Designing a nanobody against NusG

The target is NusG from Thiohalocapsa, a bacterial transcription termination and antitermination protein. The binder is a nanobody, a single antibody domain with the variable loops CDR1, CDR2 and CDR3 on a conserved framework.

The target sequence is: MSERLRWHVVRTKPRQETIALTNLQRQGYETFLPQYRTTIGKRRKPATVPLFPGYIFVGIQPAQQAYDPIRSTFGTLGLVRFGDRIPALPQHIIDTLRERERRILHPQATHFAPGDTVLIVDGPFAGLNGIFQVASGSERVRILLDLLGRTVTATVDKANIAPRP

The starting binder sequence is: QVQLVESGGGLVQAGGTLKLSCAASGSISIIESMAWYRQAPGKQRELVASITYDDSTLYADSVKGRFTISKDNAENTLYLRMNSLKPEDTAVYYCKALIRRRSDDYVYWGQGTQVTVSS

A model of the two together, with the target as the first chain:
Amino acid sequence: MSERLRWHVVRTKPRQETIALTNLQRQGYETFLPQYRTTIGKRRKPATVPLFPGYIFVGIQPAQQAYDPIRSTFGTLGLVRFGDRIPALPQHIIDTLRERERRILHPQATHFAPGDTVLIVDGPFAGLNGIFQVASGSERVRILLDLLGRTVTATVDKANIAPRP
Amino acid sequence: QVQLVESGGGLVQAGGTLKLSCAASGSISIIESMAWYRQAPGKQRELVASITYDDSTLYADSVKGRFTISKDNAENTLYLRMNSLKPEDTAVYYCKALIRRRSDDYVYWGQGTQVTVSS
């Protein structure tokens, strides 16, 4: 028998997202932890980090699974609530995050022209659209972002942008 | 309709090898993830291994190095190769799939296949 999955947001302690994800999976919940590639630390080591630090998504079959065990799962702080309600995440949000993550994993080689809209697939602005300005050497590009009503110029690795579909 | 059908279970002596298969059929657009779970008598069902659309895998600590999960996307088939089997691996093994259908995600379970490991 099949059941439509309902998606919810779970709070975790920072840097315990993978632990929480693993423990929820072991209990039979579906999970999703969107991630991006970046560099961290003074030595700028490559790393894969959560897109939303301190949060993971959990898929629940409400006719077959209880919500209560999630709160006591090692690594979790609990389900995100509005008062006494546990809101379901709209499916299109999960779809959008999956599409973005898949584009990161399968970047296409393309020619970018000034003014082209690009999707940033890694770094602090991963998931945002930007406007391609110019190549800055063989590995870097300069883009414009609209961040909270401000236009900022960012230089990012060429491998960290993709064409916007 | 989507169906998951497991095969490959049976009786095997300790130290032996088995290969489980799970074939998915029906109206499938995208399989987002697949997994093997197992349940021994008197115990709770536990995750054995999982694999995502992008081939990321997760294994239970008790099976790491002995079991290998894999899939064949062309055949919509999930596999579990189980080496160095122990009596503790005796359980019913279940296939699970998270499948994208139309506008929603759905979870499907197989019927299970019995694996028995004798001393």
């Amino acid at each position: 028998m099949s059941e439509r999955l309902r998606w919810h947001v779970v709070r975790t302690k920072p840097r315990q997202e993978t632990i929480a994800l693993t423990n929820l999976q072991r209990q039979g919940y579906e999970t999703f932890l969107p991630q991006y590639r970046t560099t961290i630390g003074k030595r700028r080591k490559p790393a894969t980090v959560p897109l939303f630090p301190g949060y993971i998504f959990v898929g629940i079959q409400p006719a077959q699974q209880a919500y209560d065990p999630i709160r006591s799962t090692f690594g979790t702080l609990g389900l995100v609530r509005f008062g006494d309600r546990i809101p379901a995440l709209p499916q299109h949000i999960i779809d959008t995050l999956r599409e973005r993550e898949r584009r990161i994993l399968h970047p296409q080689a393309t020619h970018f022209a000034p003014g082209d809209t690009v999707l940033i697939v890694d770094g602090p602005f991963a998931g945002l659209n930007g406007i391609f300005q110019v190549a800055s050497g063989s590995e870097r590009v300069r883009i414009l972002l609209d961040l909270l009503g401000r236009t900022v110029t960012a230089t990012v690795d060429k491998a960290n942008i993709a064409p916007r579909p | 309709q989507v169906q998951l059908v497991e095969s490959g279970g049976g009786l095997v002596q300790a130290g032996g090898t088995l290969k489980l298969s799970c074939a998915a059929s029906g109206s499938i657009s995208i399989i987002e993830s697949m997994a093997w779970y197992r349940q021994a008598p008197g115990k709770q069902r536990e995750l054995v291994a999982s694999i995502t659309y992008d081939d990321s895998t997760l294994y239970a600590d008790s099976v790491k190095g002995r079991f290998t999960i894999s899939k064949d996307n062309a055949e919509n088939t999930l596999y579990l190769r189980m080496n160095s089997l122990k009596p503790e691996d005796t359980a019913v093994y279940y296939c699970k799939a998270l499948i994208r259908r139309r506008s929603d995600d759905y979870v499907y379970w197989g019927q299970g296949t019995q694996v028995t490991v004798s001393s």

The site on the target includes the N-terminal stretch from S2 to W7, a helical patch around T22, Q25 and R26 that leads on to G28 and the strand residue E30, and a helical face bearing Q91, D95, R98 and R102. Numbering is sequential along each chain, with no antibody scheme.

All structures and effects on binding here are a model's plausible estimates, not measurements. Each mutant changes the binder and is compared with the parent sequence, meaning the best design up to that point.

The S33R mutant, in CDR1, is predicted to bind about as tightly as the parent sequence. Serine hydrogen-bonds to the target's E30, while arginine forms a salt bridge with it, hydrogen-bonds to Q25 and packs against both. Meanwhile, the binder's V107 loses a backbone hydrogen bond to the target's E3, so gains and losses may cancel. The change is not kept.

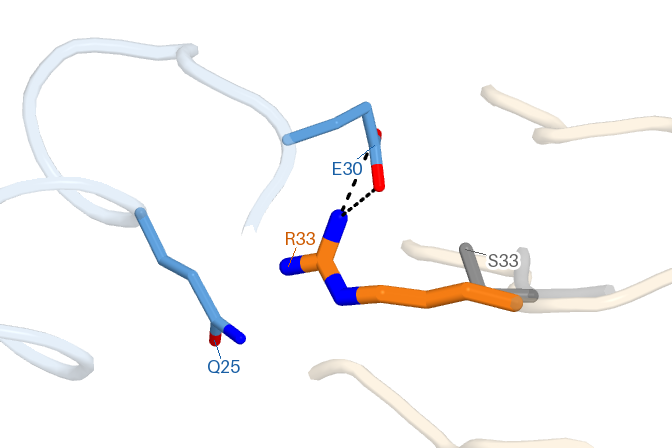
S33R beside the target's Q25 and E30, with the old side chain in gray, the new one in orange and target residues in blue. Here and below, any dashes link polar atoms that lie close in one sampled model; only those that persist from model to model count as bonds in the text.

Y106K, in CDR3, probably impairs binding. Tyrosine lies against the target's E3 and R4, whereas lysine reaches only E3. A flat ring can cover the long stem of an arginine, and a flexible, positive side chain is likely a poorer neighbor for it. Y106 stays.

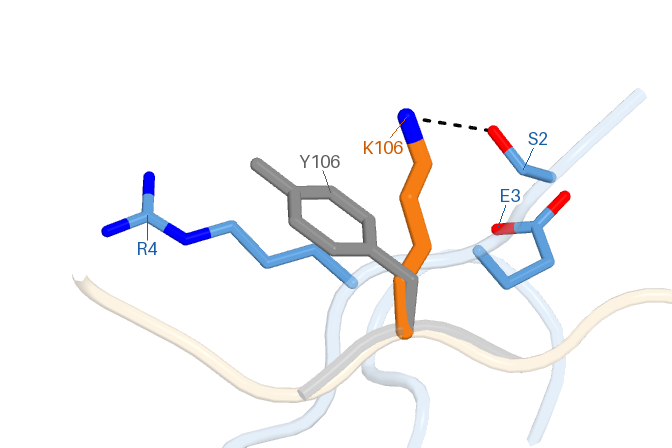
Y106K with the target's S2, E3 and R4.

For K96Y, in CDR3, the prediction in short is much worse. Lysine forms a salt bridge with the target's E30 and hydrogen-bonds to the backbone of G28. Tyrosine still packs against E30 and hydrogen-bonds to it, but the charge pairing and the G28 bond disappear, and the binder shifts on the target. This spot seems to need a slender, positive side chain, and K96 is retained.

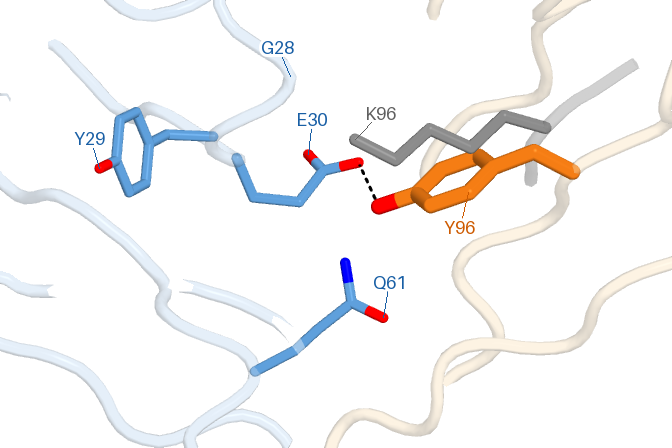
K96Y with the target's G28, Y29, E30 and Q61.

With S33G, L58V and R100G together, one in each CDR, binding is expected to fall sharply. The glycines give up the hydrogen bond from position 33 to the target's E30 and the salt bridge from position 100 to its D95. Valine only grazes the target's T22 and Q25, where leucine rested. All three changes remove contact, so the blame cannot be assigned to one, and none is kept.

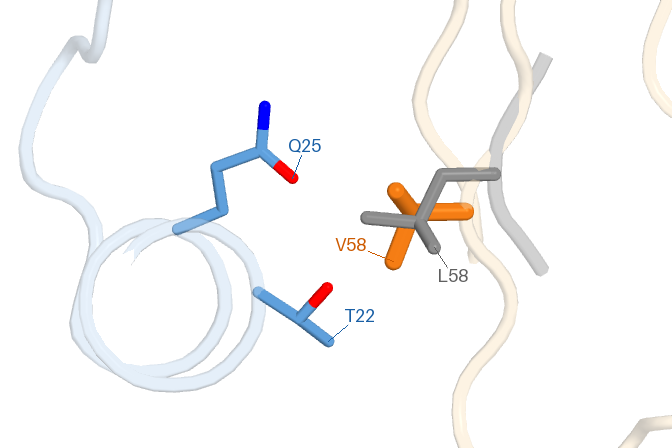
L58V with the target's T22 and Q25.

The L98Y mutant, in CDR3, is predicted to bind far less tightly than the parent sequence. Leucine sits against the target's L5 and E30. Tyrosine also reaches W7 and R98, hydrogen-bonding to the latter, but its neighbors suffer. The binder's S33 loses its bond to the target's E30, and the binder's R100 and D105 lose their salt bridges to D95 and R98, respectively. The larger ring apparently crowds a polar network worth more than the added packing. L98 stays.

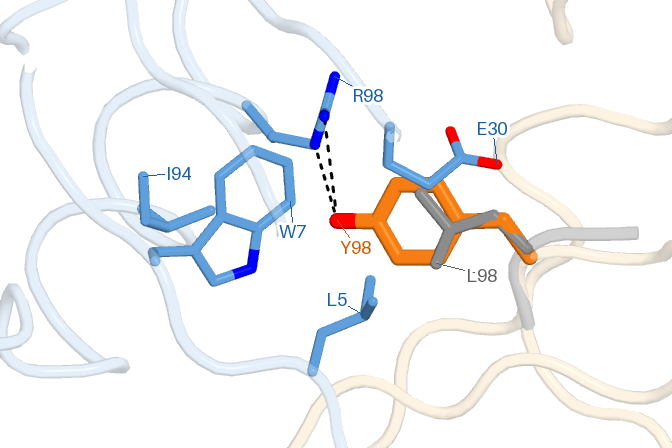
L98Y with the target's L5, W7, E30, I94 and R98.

Combining I30M and S33L in CDR1 with L58Y in CDR2 probably impairs binding severely. Position 30 hardly meets the target's R102 with either side chain. Leucine at 33 cannot hydrogen-bond to the target's E30, and tyrosine at 58 merely brushes T22, where leucine packed against both T22 and Q25. Either loss could matter, and the whole set is discarded.

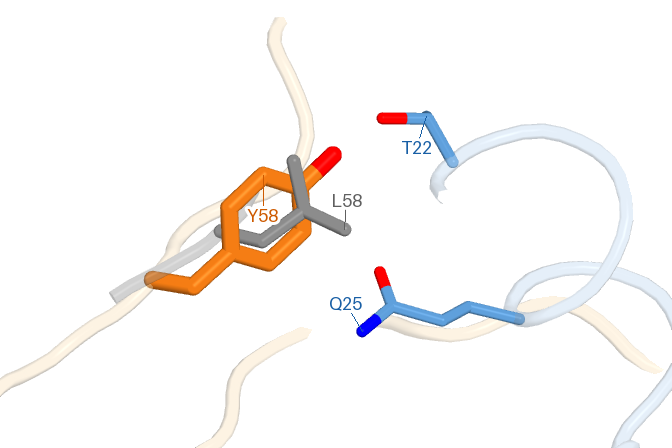
L58Y with the target's T22 and Q25.

The predicted verdict on V107L, in CDR3, is worse. Leucine keeps valine's backbone hydrogen bond to the target's E3 and its packing against Q61, and it also touches E30. The contacts do not explain the decline. V107 stays.

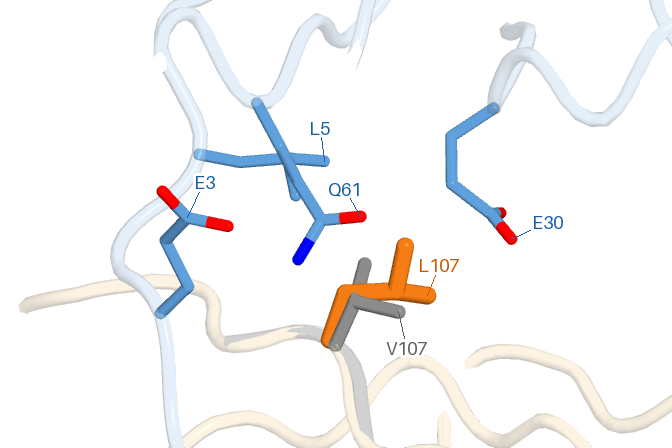
V107L with the target's E3, L5, E30 and Q61.

With D105S, also in CDR3, binding is expected to decrease. Aspartate packs against the target's L5, shares a backbone hydrogen bond with it, hydrogen-bonds to W7 and Q91, and forms a salt bridge with R98. Serine preserves only the backbone bond. The binder's E32 also loses its salt bridges to the target's R98 and R102, and new contacts elsewhere evidently do not compensate. D105 is retained.

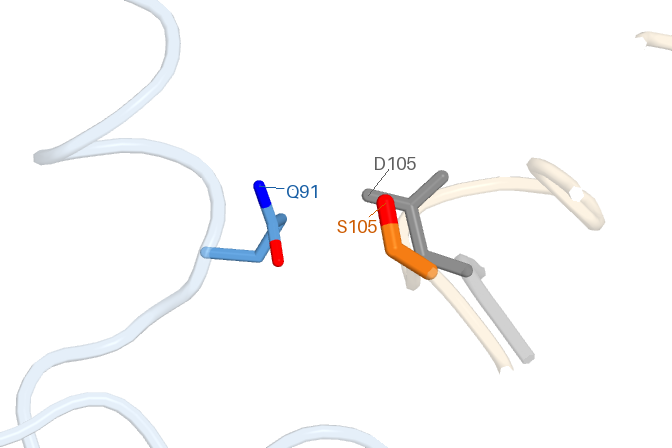
D105S with the target's Q91, the old binder laid onto the new pose.

The mutant carrying S33R, D54Y and S103G, one in each CDR, is predicted to bind more tightly than the parent sequence. R33 again pairs with the target's E30 and hydrogen-bonds to Q25. D54 scarcely reached the target, but Y54 packs against its R102 and H106 and hydrogen-bonds to R102. Position 103 makes only glancing contact before and after. Since S33R alone looked neutral, the tyrosine is a plausible source of the gain, though it is never tested by itself. This mutant becomes the parent sequence.

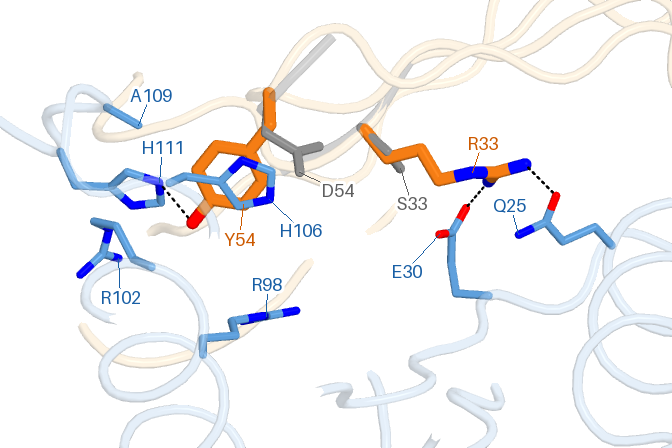
D54Y and S33R with the target's Q25, E30, R98, R102, H106, A109 and H111, the old binder laid onto the new pose.

D105N probably weakens binding a great deal. Asparagine is nearly the shape of aspartate and keeps the bonds to the target's L5 backbone and Q91, yet it loses the contacts with W7 and the salt bridge to R98. Together with the serine result, this suggests that the position needs a charged carboxylate and that polarity alone is insufficient. D105 stays.

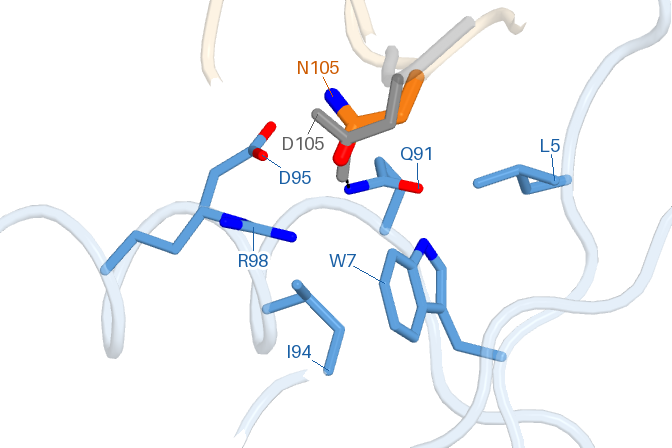
D105N with the target's L5, W7, Q91, I94, D95 and R98.

In a word, the prediction for Y108R, at the end of CDR3, is neutral. Tyrosine rests on the target's S2, which arginine hardly reaches. The binder's Y106 loses its packing on the target's R4, while CDR1 picks up contacts with H111 and F112. The S2 contact may be worth little, or these shifts may offset its loss. The parent sequence is unchanged.

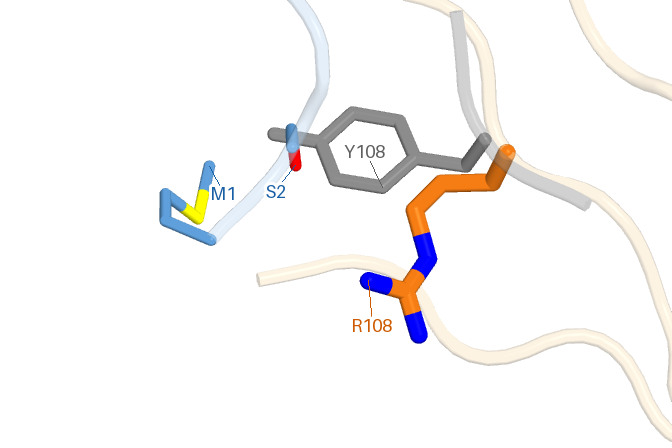
Y108R with the target's M1 and S2.

With Y108F, binding is expected to stay about level. Phenylalanine lies against the target's S2 just as tyrosine does, so the hydroxyl appears dispensable. With no advantage to the change, Y108 remains.

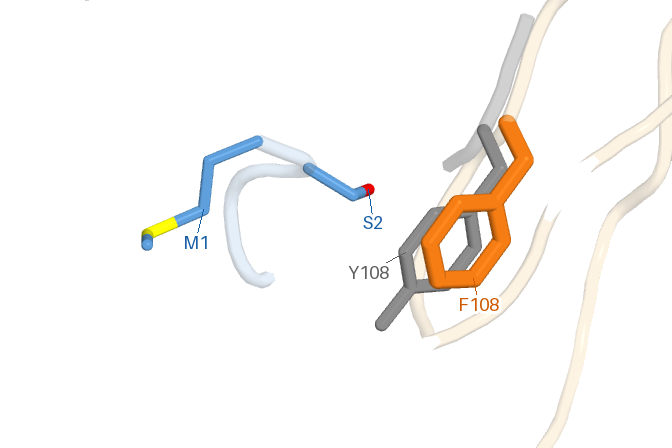
Y108F with the target's M1 and S2.

The R100Y mutant, in CDR3, is predicted to bind more tightly than the parent sequence. Arginine forms a salt bridge with the target's D95, and tyrosine replaces it with a hydrogen bond and packing against the same residue. The target's R98 is nearby on this helical face, so a neutral ring may hold D95 without bringing positive charges together. The change is carried into the parent sequence.

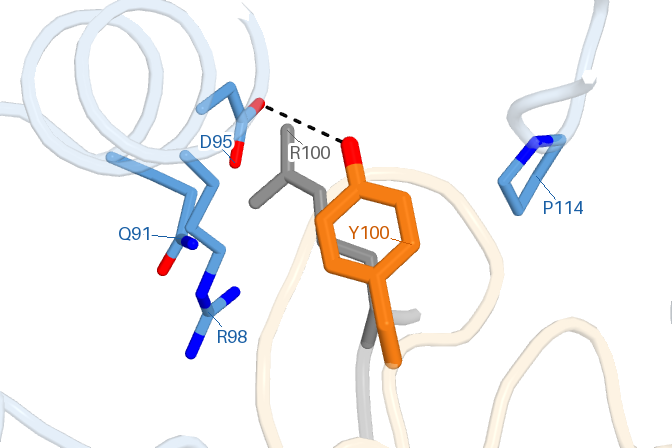
R100Y with the target's Q91, D95, R98 and P114.

L58I, in CDR2, probably makes little difference to binding. Isoleucine keeps leucine's packing on the target's T22 but not on Q25. The pose shifts, and the binder's Y54 loses a contact with the target's A109. The two earlier replacements at 58, both in mutants that fared badly, barely reached T22, so that may be the more useful contact, although those mutants carried other changes. L58 stays.

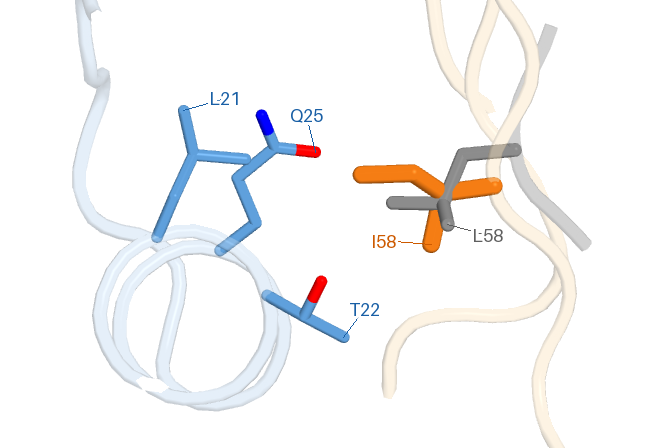
L58I with the target's L21, T22 and Q25.

For E32Y, in CDR1, the one-word forecast is better. Glutamate packs against the target's R98 and forms a salt bridge with it. Tyrosine keeps only the packing, while the binder's D105 gains a backbone hydrogen bond to the target's Q91. Aromatic rings lie well against arginine, and R98 already has D105 as a charge partner, so a second acid may be less useful than a ring. The change joins the parent sequence.

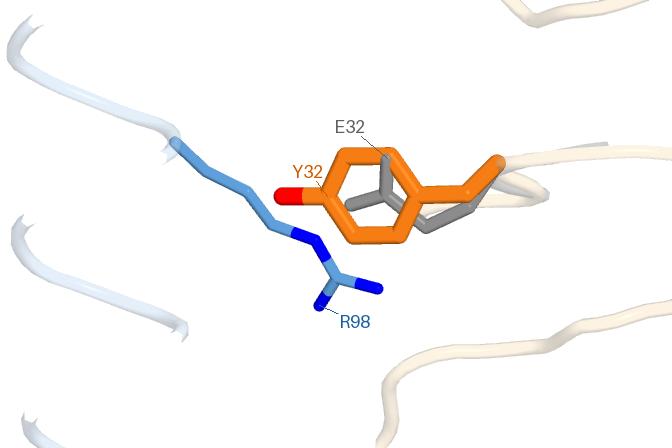
E32Y with the target's R98.

With D105G, binding is expected to drop steeply. Glycine removes the side chain that engages the target's W7, Q91 and R98, and it makes the loop more flexible. The model cannot place this binder with confidence, so there are no reliable new contacts to read. The result fits the view that this aspartate anchors CDR3, and D105 is retained.

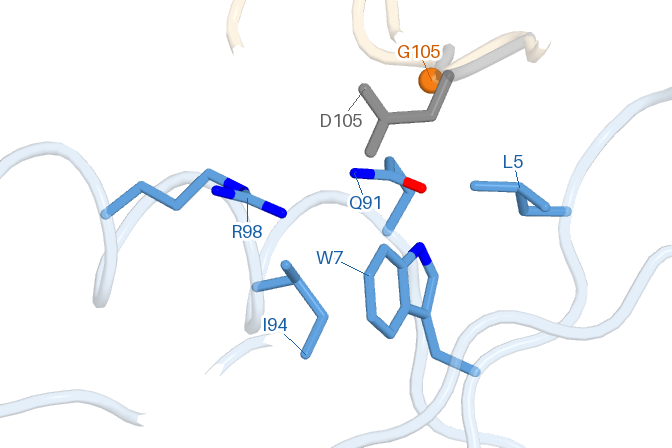
D105G with the target's L5, W7, Q91, I94 and R98.

The best design overall carries E32Y, S33R, D54Y, R100Y and S103G. It is predicted to bind far better than the starting binder, and its interface is modelled with confidence.

Its sequence is: QVQLVESGGGLVQAGGTLKLSCAASGSISIIYRMAWYRQAPGKQRELVASITYYDSTLYADSVKGRFTISKDNAENTLYLRMNSLKPEDTAVYYCKALIYRRGDDYVYWGQGTQVTVSS

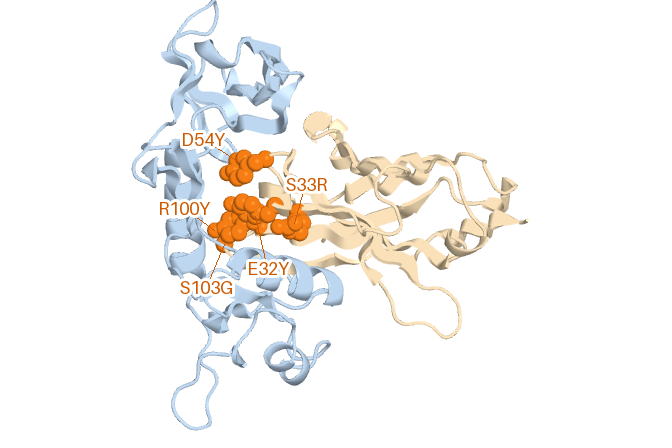
The whole final complex, with the target in pale blue, the binder in pale orange and the side chains that differ from the start as orange spheres.

Against this target, the predictions favor a binder built around an aspartate at 105, meeting the target's L5, W7, Q91 and R98, and a lysine at 96, meeting its G28 and E30. Around these, they favor leucine over tyrosine at 98, and a ring at 106 and valine at 107 along the target's N-terminal stretch. The target's helical face seems to welcome tyrosines: at binder position 32 against R98, at 100 against D95 and, less certainly, at 54 against R102 and H106. Position 33 does well with serine or arginine bonded to the target's E30, position 58 accepts leucine or isoleucine against T22, and position 108 is tolerant.

The predictions argue against removing the charge at 96 or 105, putting lysine at 106, or adding bulk at 98 or 107. Extra contacts alone are not a dependable guide here, especially when a larger side chain disturbs the polar pairings around it.